User: A phenylalanine in a loop marks this site on the hydrogenase maturation protease from Lysinibacillus, and a 91-residue minibinder sits against it.

The target is: MEKVIVLGIGNRLMMDDGIGIYLVEEMMRDASAQNIQYIIGESDIDYCIQQIENATFVIIIDCTITGGQPGEITIHSLDYLVVSRSFDFSVHNLHLFQVLYQLRNQIKGYLIGIEPYKISFNFGLSKVIENKRNEIEKNVKEVIQQLINIA

The starting binder is: MREPDREDYLFMYRLGAIVAREVMRRIKDPELREEVLKKAAEILAELYEEFGEQYEAVEAFVRRLFEEFSPEELAGLDVSDVDELFEKVLQ

Here is the predicted structure of the unmutated complex.
Amino acid sequence: MEKVIVLGIGNRLMMDDGIGIYLVEEMMRDASAQNIQYIIGESDIDYCIQQIENATFVIIIDCTITGGQPGEITIHSLDYLVVSRSFDFSVHNLHLFQVLYQLRNQIKGYLIGIEPYKISFNFGLSKVIENKRNEIEKNVKEVIQQLINIA
Amino acid sequence: MREPDREDYLFMYRLGAIVAREVMRRIKDPELREEVLKKAAEILAELYEEFGEQYEAVEAFVRRLFEEFSPEELAGLDVSDVDELFEKVLQ
């Protein structure tokens, strides 16, 4: 049974940019996923690469700015992510995505993006995103399961 | 201070990445990591508000901050006078 890696990335000192980290931390505590390894990558690109380089299936959870509503979830195949420039502000870890693109014949990857309400120097989520956190987590779990079922 | 444009956001992300990387590299205790991240967010918020258009000076300050202070010192920094801290560290 193939190991699925769910990787949370972002930066907790920048408000809603931390959402990917907080969601993965919560899912780690749930202990309901038997074939999923949850990893907190934060903004440490080298660590993230080391954790995923031998995986066959990776799902990245991150904050993305796409012009949508706060808390909106978007799904991106990592095969297309490097050629798209629509998320320049939301993907400050471009090197990680370029590495995954180079390994695309070995690693199938997806990005689950969550639209922020606010990005600024302030530790912790905005009130807007915090109020939606349970709904966002539920929807992200459903997307993760759907992506695993079609892999 | 003006509304952040694309270059301002890229600079903010750059500063945030420097801080997060140094915290994760230097500090293993999760409680101390959180304390330093919270203080760094306070410092960067004040610093960016007053000096945000001076990109090179602000980045130099952030890098020197981790050279000048231990993690415990950083957690306890008084940010009530960020102007003095900024000038002291950069000299």
């Amino acid at each position: 049974m193939e190991k699925v890696i769910v990787l949370g990335i972002g930066n907790r000192l920048m408000m809603d940019d931390g959402i990917g980290i907080y969601l993965v931390e919560e899912m780690m505590r749930d202990a309901s996923a038997q074939n999923i390894q949850y990893i907190i990558g934060e903004s440490d690109i080298d660590y993230c690469i080391q954790q995923i380089e031998n995986a066959t299936f990776v799902i990245i959870i991150d904050c993305t700015i796409t012009g949508g509503q706060p808390g909106e979830i978007t799904i991106h195949s990592l095969d297309y992510l490097v050629v798209s420039r629509s998320f320049d502000f939301s993907v400050h870890n471009l090197h990680l995505f370029q590495v995954l693109y180079q390994l695309r014949n070995q690693i199938k990857g997806y990005l689950i993006g969550i639209e922020p309400y606010k990005i600024s120097f302030n530790f912790g989520l905005s009130k807007v995103i915090e109020n939606k956190r349970n709904e966002i987590e539920k929807n992200v779990k459903e997307v993760i399961q759907q992506l695993i079922n079609i892999a | 201070m003006r509304e952040p444009d694309r270059e301002d956001y890229l600079f903010m992300y750059r500063l945030g990445a420097i801080v997060a990387r140094e915290v994760m590299r230097r500090i293993k205790d999760p409680e101390l990591r959180e304390e330093v991240l919270k203080k760094a967010a306070e410092i960067l918020a004040e610093l960016y508000e007053e000096f945000g258009e001076q990109y090179e000076a602000v980045e130099a300050f952030v890098r020197r901050l981790f050279e000048e202070f231990s993690p415990e010192e950083l957690a306890g920094l008084d940010v009530s006078d960020v102007d003095e801290l900024f000038e002291k560290v950069l000299q």

Expert: All the structures and binding outcomes here come from computational prediction rather than measurement.

User: Would the L44A/Y48E variant bind better or worse than the starting design?

Expert: Far worse, by prediction. Leu44 and Tyr48, on the binder's second helix, both rest against target Phe121. Alanine and glutamate still reach that ring, but the binder shifts, and its Gly16 loses a backbone hydrogen bond to target Asn11. Reduced hydrophobic cover for the ring is a plausible cause, though neither swap is isolated.

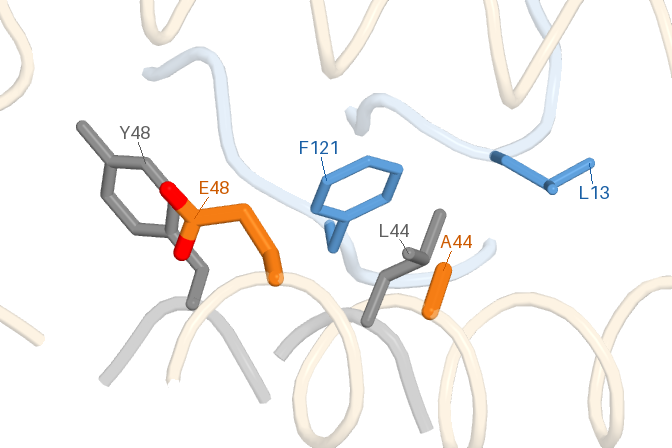
L44A/Y48E beside target Leu13 and Phe121, with old side chains gray, new ones orange and target residues blue. In every panel, a dashed line is a polar contact in that particular model; the text goes by what most predictions agree on, which may be fewer bonds.

User: Does A41N weaken or strengthen the grip?

Expert: It greatly weakens the predicted grip. Binder Ala41, on the second helix, lies against target Asn122. Asparagine keeps that contact and hydrogen-bonds to the backbone of target Leu13, but the bond from binder Gly16 to target Asn11 disappears. The larger, polar side chain may disturb a close fit.

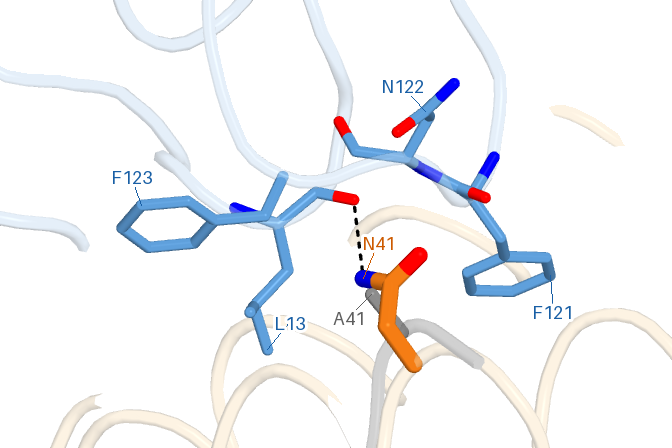
A41N among target Leu13, Phe121, Asn122 and Phe123.

User: How does V19L/R21Q rate as a modification?

Expert: Neutral, the prediction suggests. On the binder's first helix, Leu19 touches target Leu13 as valine does, while Gln21 bonds to the backbone of target Ser43, where arginine has no lasting partner. The backbone bond to target Asn11 passes from binder Gly16 to Tyr13. The rearrangement brings no clear gain, so the starting design stays.

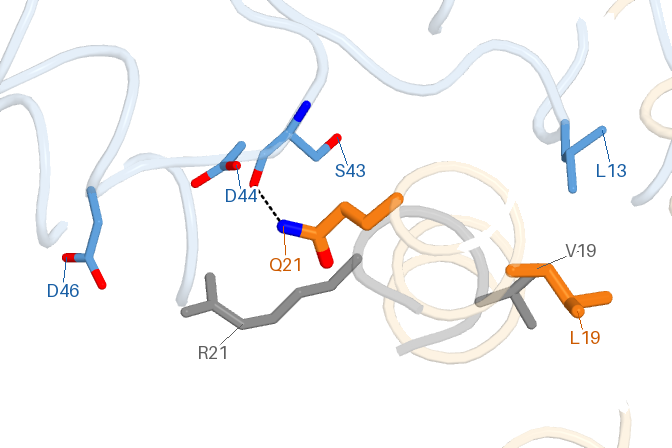
V19L/R21Q with target Leu13, Ser43, Asp44 and Asp46.

User: Would G16A raise or lower binding?

Expert: It is expected to raise it, and this becomes the best design so far. Binder Ala16, on the first helix, keeps glycine's backbone bond to target Asn11 and adds packing against target Leu13 and Met14. Its methyl group probably fills a small hydrophobic gap, and alanine also favors a helix more than glycine does.

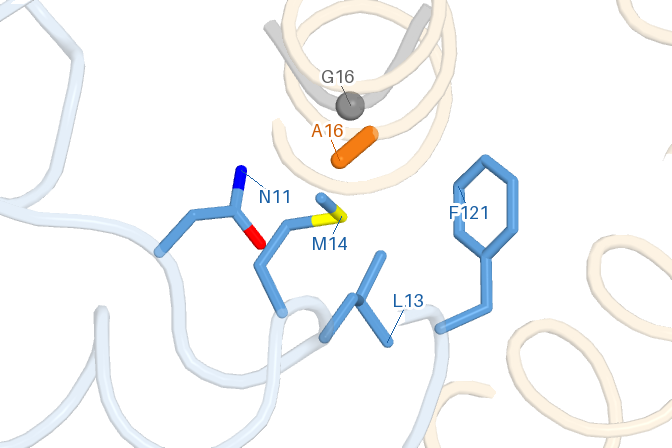
G16A with target Asn11, Leu13, Met14 and Phe121.

User: Does K38R improve affinity?

Expert: No, predicted affinity is steady, and the swap is dropped. Lysine and arginine at this second-helix position both lie against target Phe123, presumably offering the ring similar long side chains.

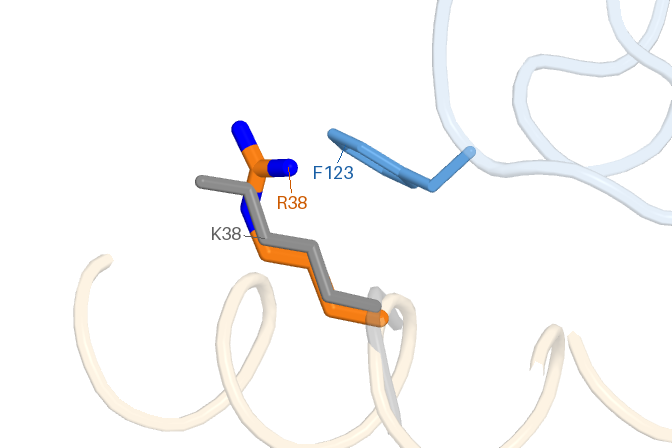
K38R beside target Phe123.

User: Would M12K/Y13F make a stronger or weaker binder?

Expert: Neither; it is modelled as comparable and is not kept. On the first helix, binder Met12 touches target Met14, Ser120 and Phe121, whereas lysine retains only Phe121. Binder Phe13 loses tyrosine's hydrogen bond to target Asp17 but stays against target Met14, Asp17 and His92, trading Val91 for Ile119. The hydroxyl seems dispensable.

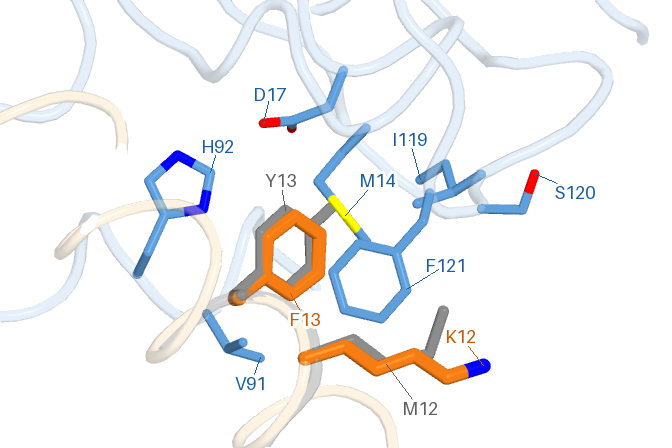
M12K/Y13F with target Met14, Asp17, His92, Ile119 and Phe121.

User: Would L37I/L44K bind better or worse than the best design so far?

Expert: Far worse, as computed. Before the swaps, the binder's second helix sets Leu37 against target Leu13 and Phe123, and Leu44 against target Phe121. The variant cannot be placed reliably, so its contacts are unknown. A charge beside Phe121 or isoleucine's different branching could be responsible.

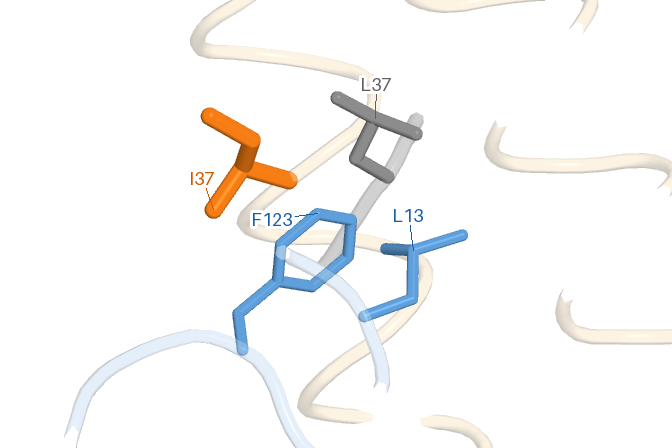
The L37I site with target Leu13 and Phe123.

User: Does L15G loosen or tighten the hold?

Expert: It loosens the predicted hold. Binder Leu15 leans on target Phe121 from the first helix, and glycine has no side chain to do so. Binder Met12 also loses target Met14 and Ser120. A new salt bridge from binder Arg21 to target Asp44 apparently cannot make up for the lost packing.

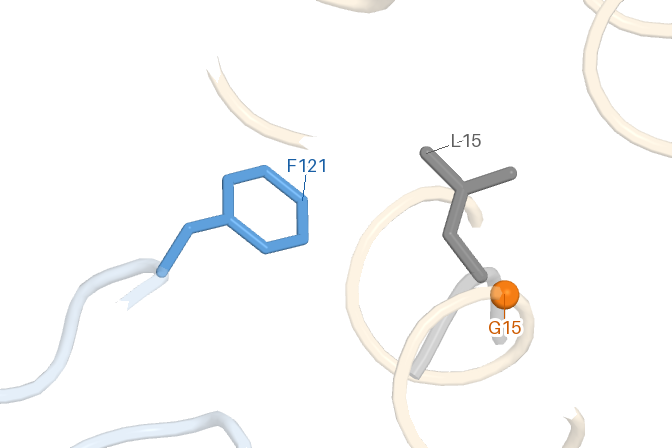
L15G beside target Phe121.

User: How would you rate A16W/L44F?

Expert: Very harmful, by prediction, with no dependable bound arrangement. Binder Ala16 sits close against target Asn11, Leu13 and Met14, where tryptophan probably has no room. Binder Leu44, next to target Phe121, changes too, so this trial cannot assign the loss to either swap.

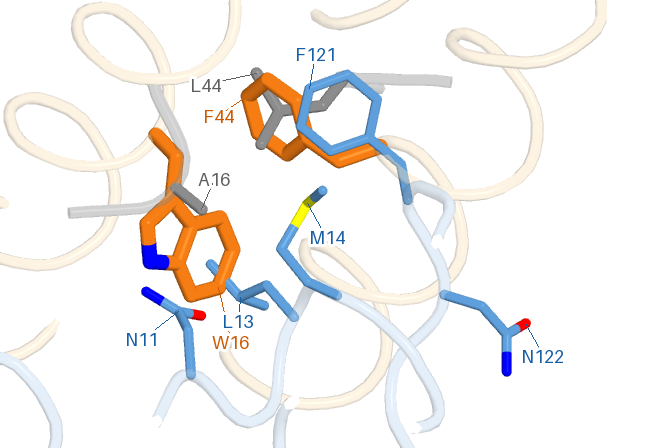
A16W/L44F laid onto the earlier design's pose, with target Asn11, Leu13, Met14 and Phe121.

User: Should Y13F/A17D raise or lower binding?

Expert: It raises computed binding, and both swaps join G16A in the best design so far. On the first helix, binder Ala17 only grazes target Asn11, whereas aspartate hydrogen-bonds to it and to target His92. Binder Phe13 gives up tyrosine's bond to the target's own Asp17 but packs against it and target Met14, Phe89 and Ile119. Since Y13F also appears in a neutral pair, the new polar bonds are a plausible explanation, though A17D is never tested alone.

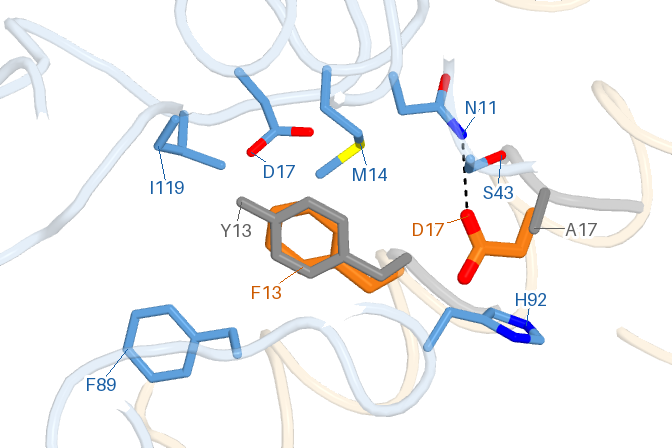
Y13F/A17D with target Asn11, Met14, Asp17, Phe89, His92 and Ile119.

User: Does affinity improve with Y9V/E34S?

Expert: No, predicted affinity drops. Binder Tyr9, on the first helix, reaches target Phe89 and Ile119, while the shorter valine holds neither. Binder Arg6, Leu10 and Phe13 also lose Phe89. On the second helix, binder Ser34 touches target Phe123 as glutamate does, so the lost aromatic packing is the likelier, but unproven, cause.

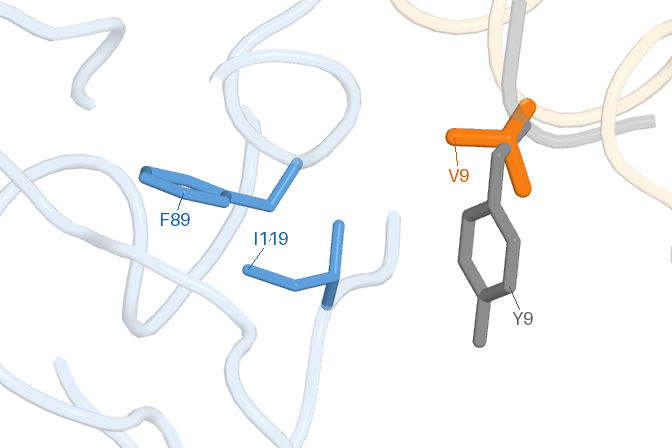
Y9V with target Phe89 and Ile119.

User: With M24K/E34K, is the binder stronger or weaker?

Expert: Stronger, as modelled, and both swaps are carried forward. Binder Met24, on the first helix, merely brushes target Glu42, while lysine forms a salt bridge with target Asp44. Binder Lys34 keeps glutamate's contact with target Phe123. Positive charge plausibly suits the acidic patch around Asp44, although the two swaps' contributions cannot be separated.

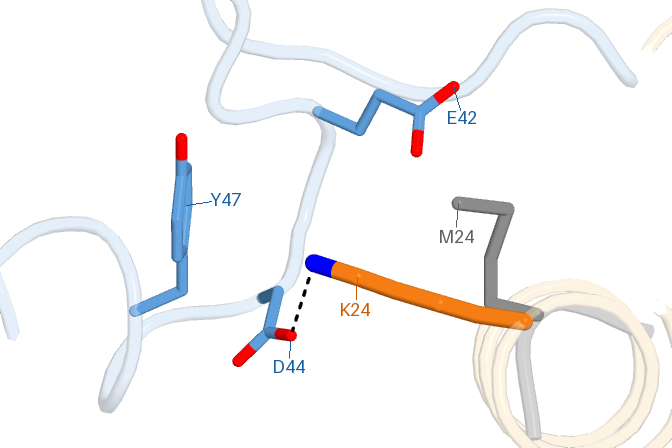
M24K with target Glu42, Asp44 and Tyr47.

User: Would D17N/A45F bind better or worse?

Expert: About the same, by prediction, so it is set aside. Binder Asp17 now bonds to target Asn11 and Ser43, and asparagine keeps those bonds while losing contact with target His92. Hydrogen bonding may therefore matter more than charge here. On the second helix, binder Phe45, like alanine, only skims the target near Phe121.

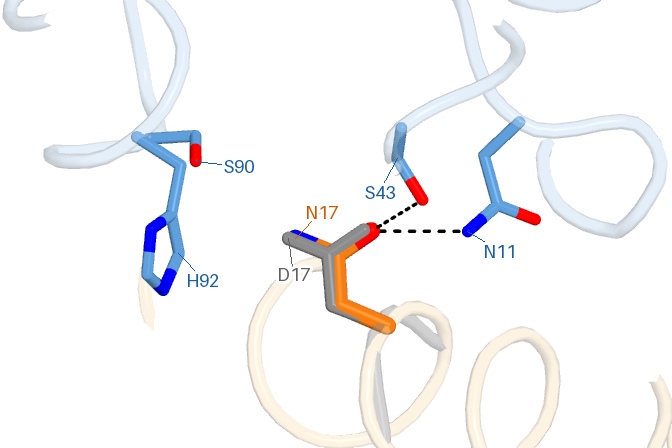
D17N with target Asn11, Ser43, Ser90 and His92.

User: Does A16G/A45T weaken or strengthen the grip?

Expert: It weakens the modelled grip. Binder Gly16 keeps its backbone bond but no longer packs against target Leu13 and Met14, and binder Asp17 loses its bond to target Asn11. Binder Thr45 gains a bond to the backbone of target Phe121. The decline fits the earlier benefit of G16A alone, though threonine may contribute.

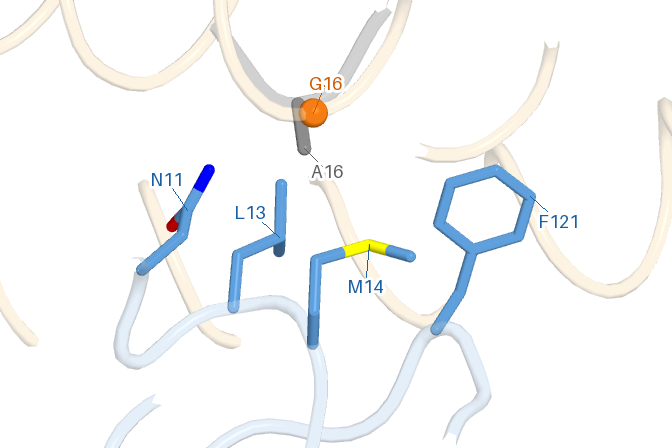
A16G with target Asn11, Leu13, Met14 and Phe121.

User: How does L10Y/A16Y rate?

Expert: It is predicted to be very harmful. The swaps replace binder Leu10, which touches target Val91 from the first helix, and the snugly placed Ala16. No trustworthy complex emerges to show new contacts. Crowding at binder position 16 would fit the tryptophan result, but both trials include another swap.

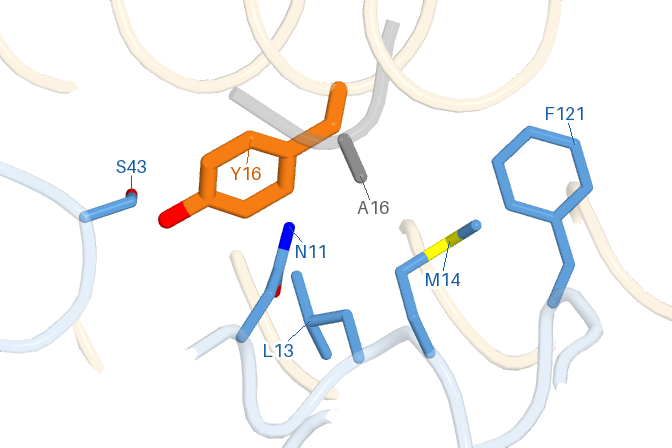
The A16Y site with target Asn11, Leu13, Met14, Ser43 and Phe121.

User: Would R6L/L44Y raise or lower binding?

Expert: Neither; expected binding is essentially unchanged, and the swaps are not kept. Binder Arg6, on the first helix, hardly reaches target Arg85, Asp88 and Val91, so leucine has little to lose by making no lasting contact. Binder Tyr44 covers target Phe121 as leucine does, suggesting a ring is tolerated. Some contacts elsewhere vanish, including binder Ala16 against target Leu13, and the contacts do not explain why this costs so little.

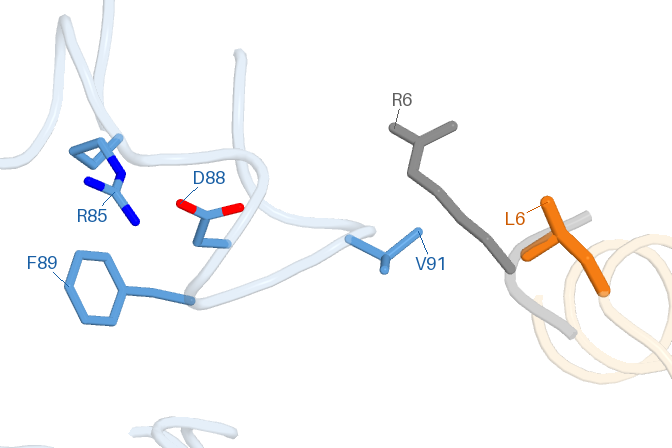
R6L with target Arg85, Asp88, Phe89 and Val91.

User: Which design is best overall?

Expert: The one carrying Y13F/G16A/A17D/M24K/E34K. It is predicted to bind far better than the start, with a confidently modelled interface.

Its sequence is: MREPDREDYLFMFRLADIVAREVKRRIKDPELRKEVLKKAAEILAELYEEFGEQYEAVEAFVRRLFEEFSPEELAGLDVSDVDELFEKVLQ

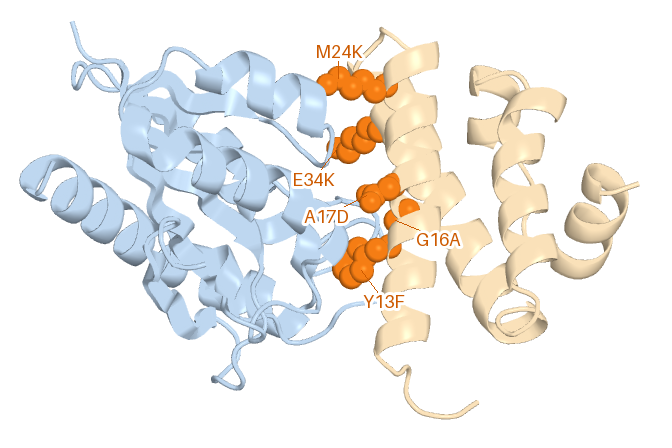
The whole final complex, with the target pale blue, the binder pale orange and side chains that differ from the start as orange spheres.

User: What does this target want from a binder?

Expert: The predictions favor hydrophobic cover for its loops. Binder Met12, Leu15, Leu44 and Tyr48 surround target Phe121, while binder Lys34, Leu37, Lys38 and Ala41 meet target Phe123. Aromatic rings at binder positions 9 and 13 suit the patch formed by target Met14, Phe89, His92 and Ile119.

The clearest preference is for alanine at binder position 16, against target Leu13 and Met14. Paired swaps also support a hydrogen-bonding side chain at binder position 17, facing target Asn11 and Ser43, and lysine at 24, facing target Asp44.

The predictions disfavor glycine at binder positions 15 and 16, and asparagine at 41 despite its added hydrogen bond. Less certainly, because the swaps come in pairs, they argue against bulky rings at 16, a short side chain at 9, and small or charged replacements at 44 and 48.